User: An isoleucine in a target loop is flanked by a glutamate and another isoleucine. The target is a STAS/SEC14 domain-containing protein from Cytophagales, possibly just one domain.

Target sequence: MKSSENLFFENKNYHLYHLSDLNILVIEAKGLIQLEPAKEAWLKALDKAVEFNITKWIVDGTSIEIINPKANEWIVNEFFPLTVQKMTMKEKRLTANILPPRFYAEMNAKEVINKKLEHDASANKNEIQRDIRYFQNFDEAYDWIANYPDTDDQ

Starting minibinder: SKEEEVQDLLDTIAWNHHLEFKRATFEIAYKFAYRILKTFRKDYDLDEDEIEKYAKMNANKIIKEQ

Here is the predicted structure of the unmutated complex.
């Protein structure tokens, strides 16, 4: 699935893959997420999504250690609105998020997921059709997004 | 500077702690900060004494702000 042949961008914090068979974008993040590597990677991901009309995104955070709040702020306040402006496709946008394993092993996993869902809902002010879900691993995220009912005949 | 970069890391640790935990004991906050500081020690040129000092400082700050 993820392979060197599908990799189209990498830097200190990110590997980006385009799984062309099902037109899925995979954003794999690792380590201490910093602002400038995040800007670089997320903008490259958006460029690819616009070029290939990619509405199925997997954000694999399995290897994230911590996130600089400046990077998080930029993603929420600048990047997300930019995706609304640049992606004009009518198809429902699907996002499968994978959190680091420690979130699921600790008592707070449900609360962290709820905070992220509330944040995502407030950011979706333009009522774009979206389905955003959280998974424990890549296989579960892939199974959901690959077999999504509105796209299973394609 | 090293001092400014370390302070940014400590602020980042505190912010991520709030994201991952609803409430913390000193032990949980210390272990979290220690793990991150140790993981990135080479990037910030930290020795073990600095890691322990900063982990204690950060955990105390997290508990006080809670």
């Amino acid at each position: 699935m993820k392979s060197s042949e599908n990799l189209f961008f990498e830097n200190k914090n990110y590997h980006l893959y385009h799984l062309s068979d099902l037109n899925i974008l995979v954003i794999e993040a690792k380590g201490l997420i910093q602002l400038e590597p995040a800007k670089e990677a997320w903008l490259k991901a958006l460029d690819k999504a616009v070029e290939f009309n990619i509405t199925k995104w997997i954000v694999d955070g399995t290897s994230i250690e911590i996130i600089n709040p400046k990077a998080n702020e930029w993603i929420v306040n600048e990047f997300f609105p930019l995706t609304v402006q640049k992606m004009t496709m009518k198809e429902k946008r699907l996002t499968a998020n994978i959190l680091p394993p420690r979130f699921y092993a600790e008592m707070n996993a449900k609360e962290v997921i709820n905070k992220k869902l509330e944040h995502d809902a407030s950011a979706n002010k333009n009522e774009i059709q979206r389905d955003i879900r959280y998974f424990q691993n890549f296989d579960e995220a892939y199974d959901w997004i690959a077999n999504y009912p509105d796209t299973d005949d394609q | 500077s090293k001092e400014e970069e370390v302070q940014d890391l400590l602020d980042t640790i505190a912010w991520n702690h709030h994201l991952e935990f609803k409430r913390a004991t000193f032990e949980i906050a210390y272990k979290f900060a220690y793990r991150i500081l140790k993981t990135f020690r080479k990037d910030y040129d930290l020795d073990e004494d600095e890691i322990e000092k900063y982990a204690k400082m950060n955990a105390n700050k997290i508990i006080k702000e809670q």

How do they meet?

Expert: The structures and the effect of every swap are computed, not measured. That isoleucine is the target's I66. The binder's first helix runs along target residues I66 to N72 and reaches R102 and F103, while its second helix covers G31, L32, E65 and I66.

User: Would H18Q make binding worse or better?

Expert: Worse, by prediction. H18, in the first helix, only grazes the target's K115. With glutamine there is no reliable placement, which so faint a contact doesn't explain.

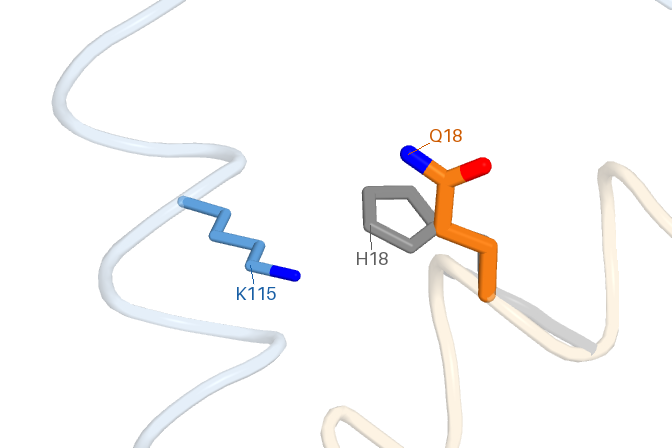
H18Q near the target's K115, overlaid on the earlier pose, with the old side chain gray, the new one orange and target residues blue. Each close-up shows one of several predicted models, with close polar atoms joined by dashes; the text follows the consensus of the predictions, so the two can differ.

User: Is binding preserved with L19N?

Expert: No, predicted binding falls sharply. L19, in the first helix, just brushes the target's V112, and the variant docks uncertainly. Asparagine favors helices less than leucine, which may contribute.

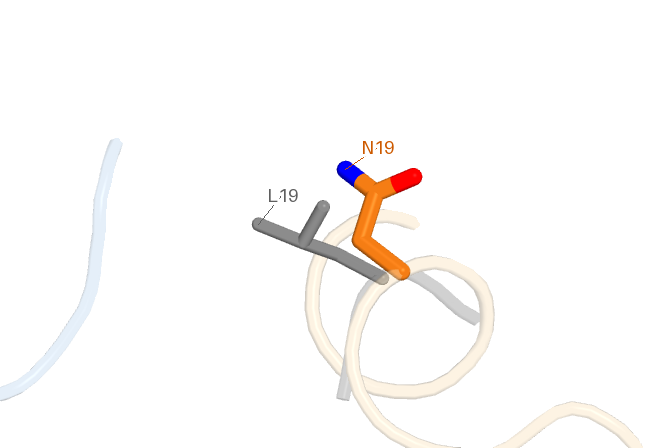
L19N, with no target residue close enough to draw.

User: What is the net effect of I13V?

Expert: A large predicted loss. I13, also in the first helix, lightly touches the target's I66. Valine leaves the pose unresolved, perhaps because the missing carbon supports packing beside the interface.

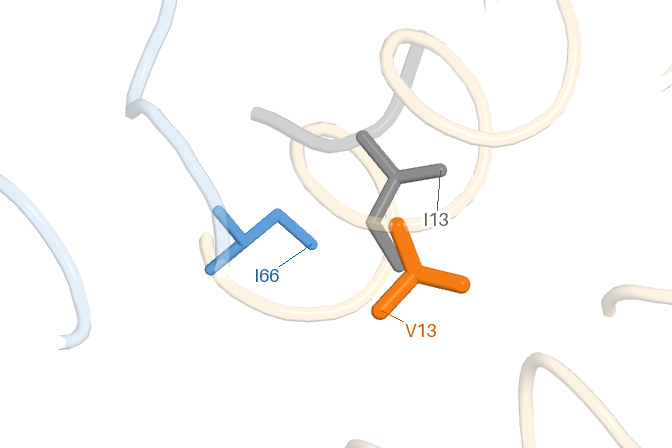
I13V beside the target's I66.

User: After K22F, how well does it bind?

Expert: Probably far less well. K22, in the loop between the helices, has only marginal contact with the target's E111. Phenylalanine yields no dependable pose; a positive charge may suit that acidic neighbor better.

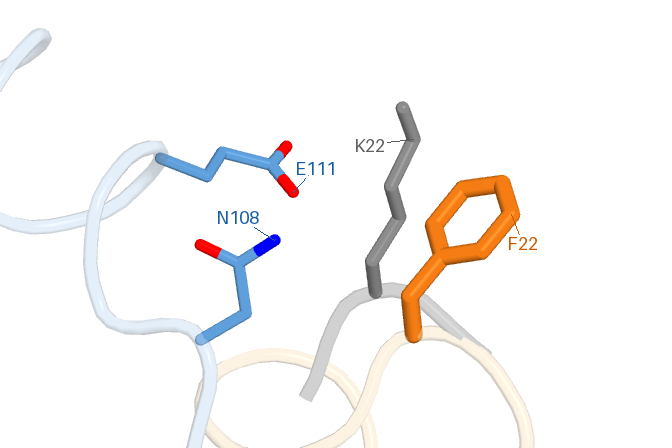
K22F with the target's N108 and E111.

User: How does H18D affect the bound state?

Expert: It is predicted to be strongly destabilized. Aspartate might pair with the target's K115, but no convincing complex emerges. Both replacements for H18 lose ground, for reasons the contacts don't reveal.

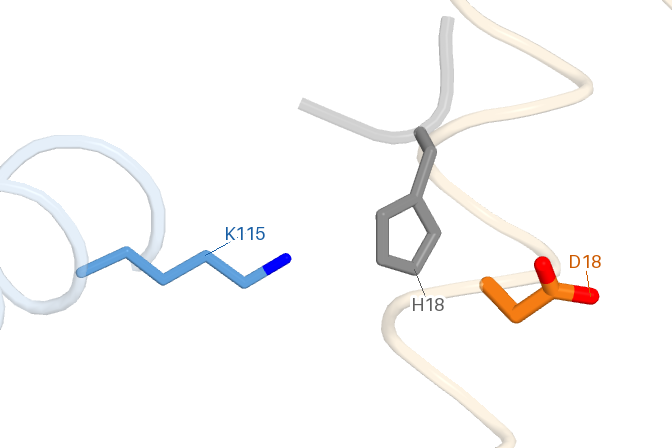
H18D near the target's K115, overlaid on the earlier pose.

User: Does R35E bind less or more avidly than the parent sequence?

Expert: Much less avidly, in the prediction. R35, in the second helix, forms a salt bridge with the target's E65, though it also lies near the positive R102. Glutamate would repel E65, and the pose becomes unreliable.

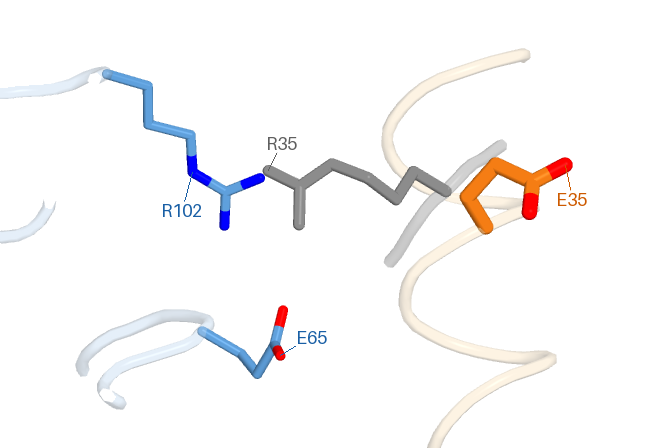
R35E with the target's E65 and R102.

User: Would R35H be worse or better?

Expert: Far worse, as modelled, again with uncertain docking. Histidine is shorter and mostly neutral, so both swaps here suggest that pairing with the target's E65 outweighs any repulsion from R102.

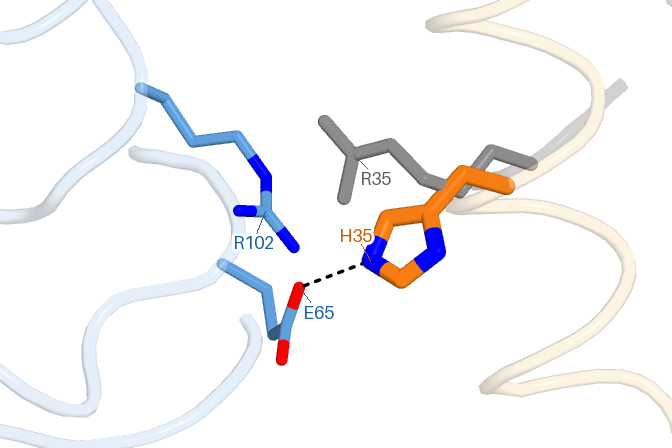
R35H with the target's E65 and R102.

User: Is binding preserved with W15F?

Expert: No, it is expected to drop steeply. W15, in the first helix, rests against the target's P69 and N72. Phenylalanine gives no settled pose, possibly because its smaller ring covers too little of them.

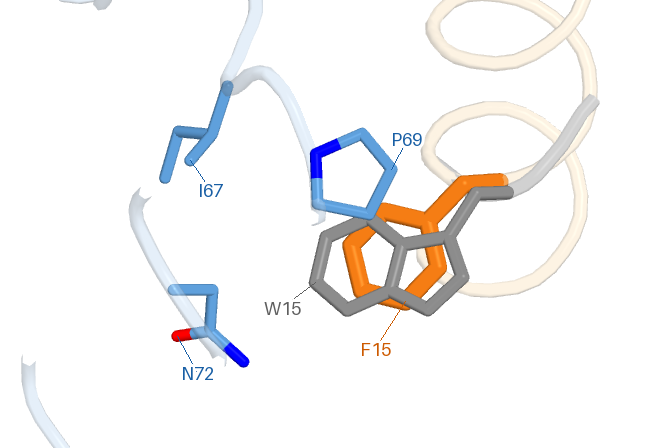
W15F with the target's I67, P69 and N72.

User: What is the net effect of F32A?

Expert: A heavy computed loss. The binder's F32, in the second helix, only skims the target's I66, yet alanine leaves docking in doubt. The ring may brace the binder's own helices.

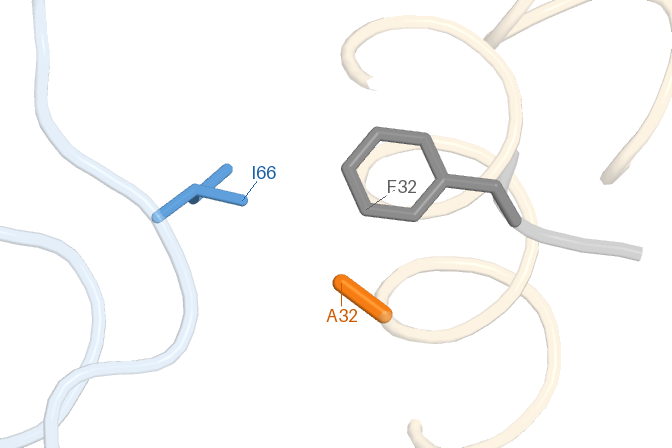
F32A near the target's I66, overlaid on the earlier pose.

User: How well does it bind after F21R?

Expert: Probably much less well. F21, in the binder's loop, lies against the target's E106. Arginine could complement that charge, but no trustworthy pose results, so the ring's packing may matter in this parent sequence.

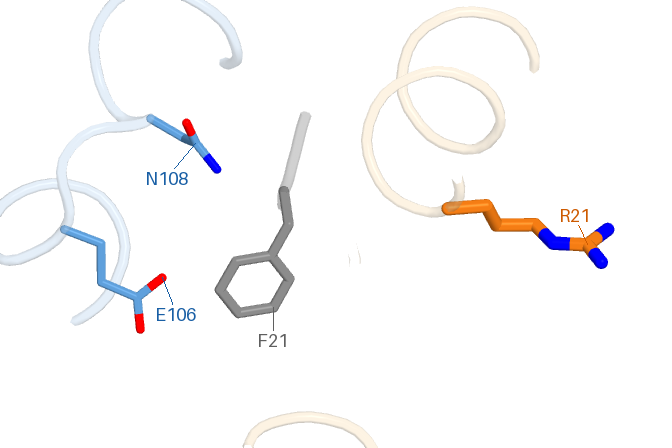
F21R with the target's E106 and N108, overlaid on the earlier pose.

User: What does I36V do to the bound state?

Expert: It greatly destabilizes the modelled complex. I36, in the second helix, presses against the target's E65 and I66. The variant has no clear placement, perhaps because valine falls short of them.

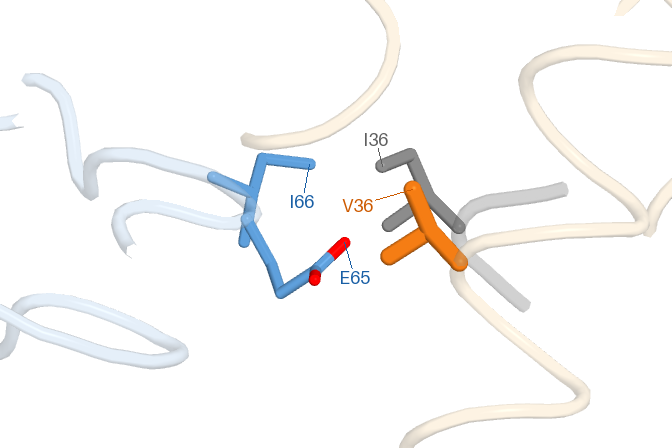
I36V with the target's E65 and I66.

User: Does I13T bind less or more avidly?

Expert: Far less avidly, by prediction, with no firm pose. Threonine, like valine, is smaller than isoleucine, so bulk beside the target's I66 appears to count despite the light contact.

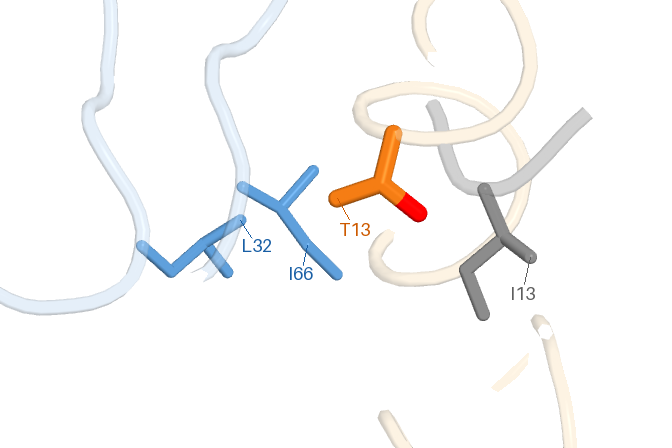
I13T with the target's L32 and I66.

User: Would E20L make binding worse or better?

Expert: Far better, as predicted. E20, ending the first helix, lies against the target's R102 and F103 and forms a salt bridge with R102. Leucine gives up R102 but keeps F103. A hydrophobic side chain plausibly suits that ring better than a carboxylate, which is costly to pull out of water. This design becomes the parent sequence.

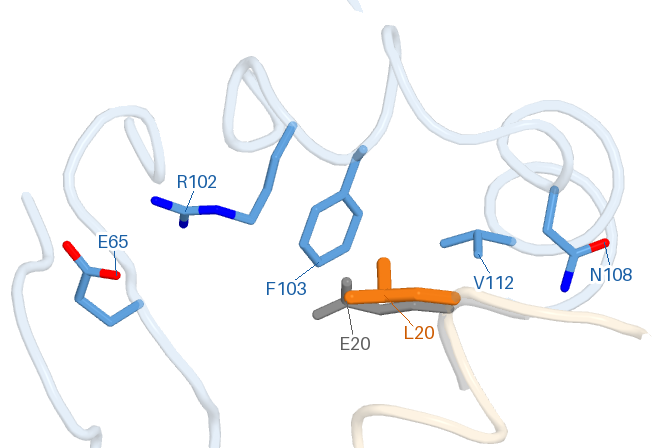
E20L with the target's E65, R102, F103, N108 and V112.

User: Is binding preserved when I36Q is added?

Expert: Preserved and improved, in the prediction. Glutamine contacts the target's I66, as isoleucine does, and the binder's F40 now reaches I66 too. Given the result with valine, length may matter more here than hydrophobicity. The parent sequence now carries E20L+I36Q.

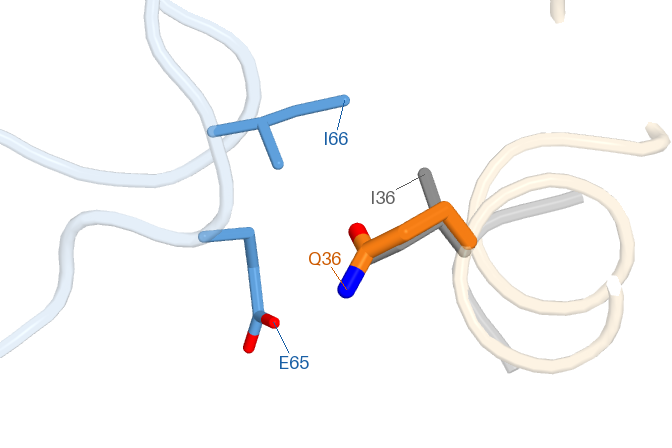
I36Q with the target's E65 and I66.

User: What is the net effect of T39K?

Expert: Essentially none is predicted. T39, in the second helix, has no lasting target contact. Lysine lies against the target's E65 and forms a salt bridge with it, but the binder's F40 loses the target's G31. These changes may cancel, and the swap isn't kept.

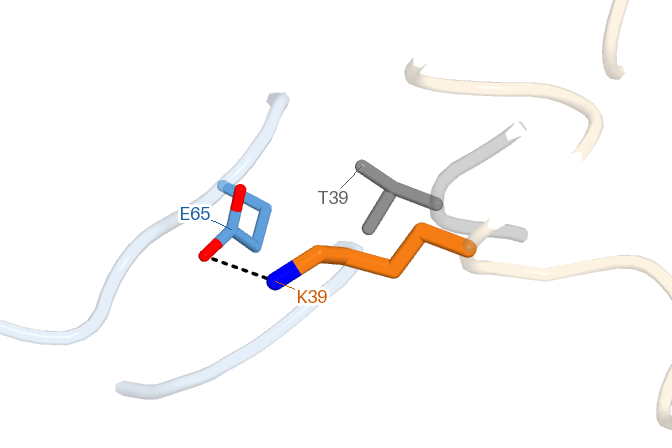
T39K beside the target's E65.

User: After N16Y, how well does it bind?

Expert: Probably far less well. N16, in the first helix, nestles against the target's I66 and I67 and hydrogen-bonds to the I67 backbone. Tyrosine gives no credible pose, likely being too bulky to reproduce that bond.

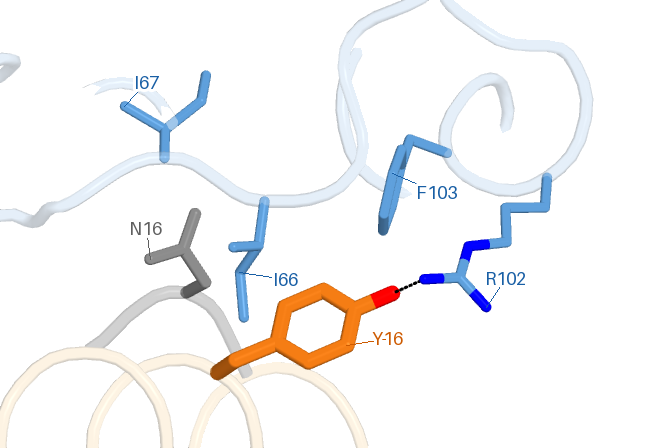
N16Y with the target's I66, I67, R102 and F103.

User: How does D8L affect the bound state?

Expert: The prediction is marked destabilization. D8, early in the first helix, hydrogen-bonds to the target's N68 and forms a salt bridge with K70. Leucine can do neither and meets P69 in a different pose, suggesting that those polar links hold the helix in register.

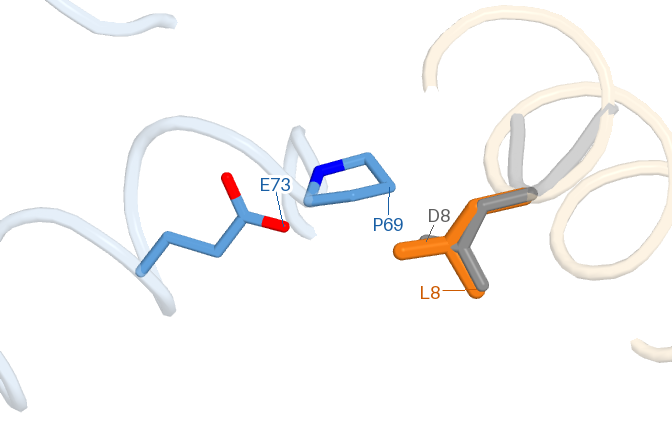
D8L with the target's P69 and E73, the old binder overlaid on the new pose.

User: Does N16F bind less or more avidly?

Expert: Much less avidly, as computed, with unresolved docking. Phenylalanine cannot hydrogen-bond to the target's I67 backbone. Both aromatic swaps point to a need for a small polar side chain.

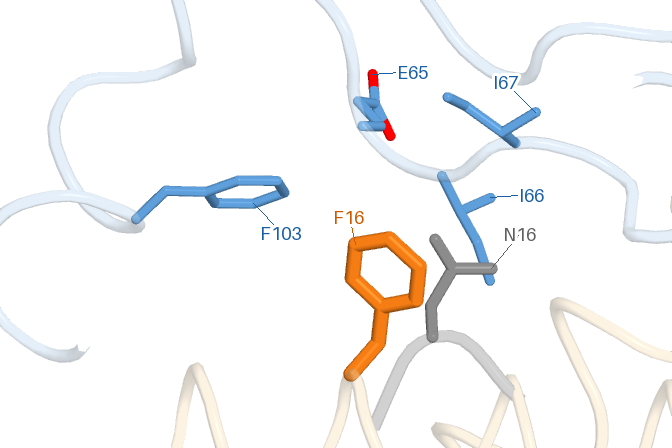
N16F with the target's E65, I66, I67 and F103.

User: Would F21R be worse or better in the current parent sequence?

Expert: Neither, by prediction. Arginine trades the ring's packing against the target's E106 for a salt bridge with it. The same swap is very costly in the starting binder, so E20L+I36Q may supply enough support to tolerate it. F21 stays.

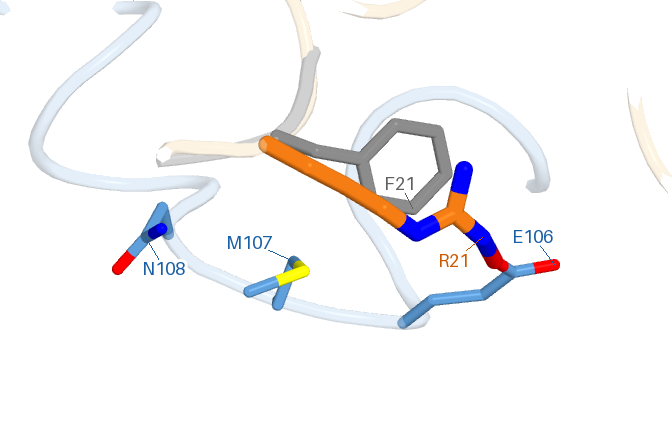
F21R with the target's E106, M107 and N108.

User: Which design is best overall?

Expert: E20L+I36Q, predicted to bind far better than the start, with a confidently modelled interface.

Final sequence: SKEEEVQDLLDTIAWNHHLLFKRATFEIAYKFAYRQLKTFRKDYDLDEDEIEKYAKMNANKIIKEQ

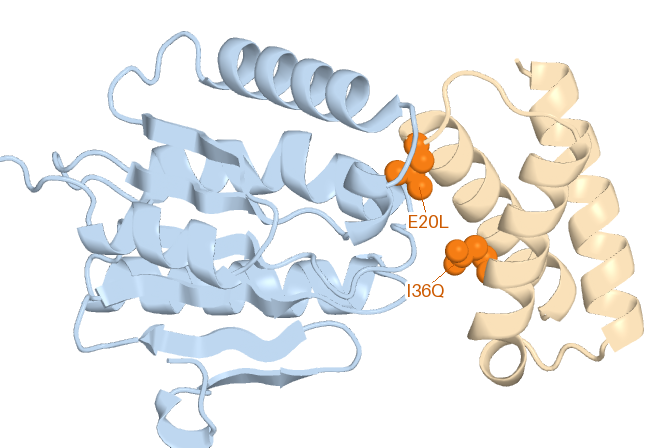
The final complex, with the target pale blue, the binder pale orange and the changed side chains as orange spheres.

User: What does this target want from a binder?

Expert: The predictions favor close packing around the target's I66, held in place by specific polar contacts. On the binder's first helix, that means acidic D8 for the target's N68 and K70, a broad W15 ring for P69 and N72, a compact N16 amide for the I67 backbone, and hydrophobic L20 for F103. On the second, they favor positive R35 for the target's E65 and Q36 against I66. The binder's T12, F40 and Y44 extend the contact surface but are untested.

They disfavor aromatics at binder position 16, losing the charge at 8 or 35, and shrinking 13, 15, 32 or 36. Even the lightly contacting H18, L19 and K22 are sensitive, at least in the starting binder. New salt bridges from positions 21 and 39 bring no predicted gain, while the largest improvement gives one up for a hydrophobic side chain against the target's F103.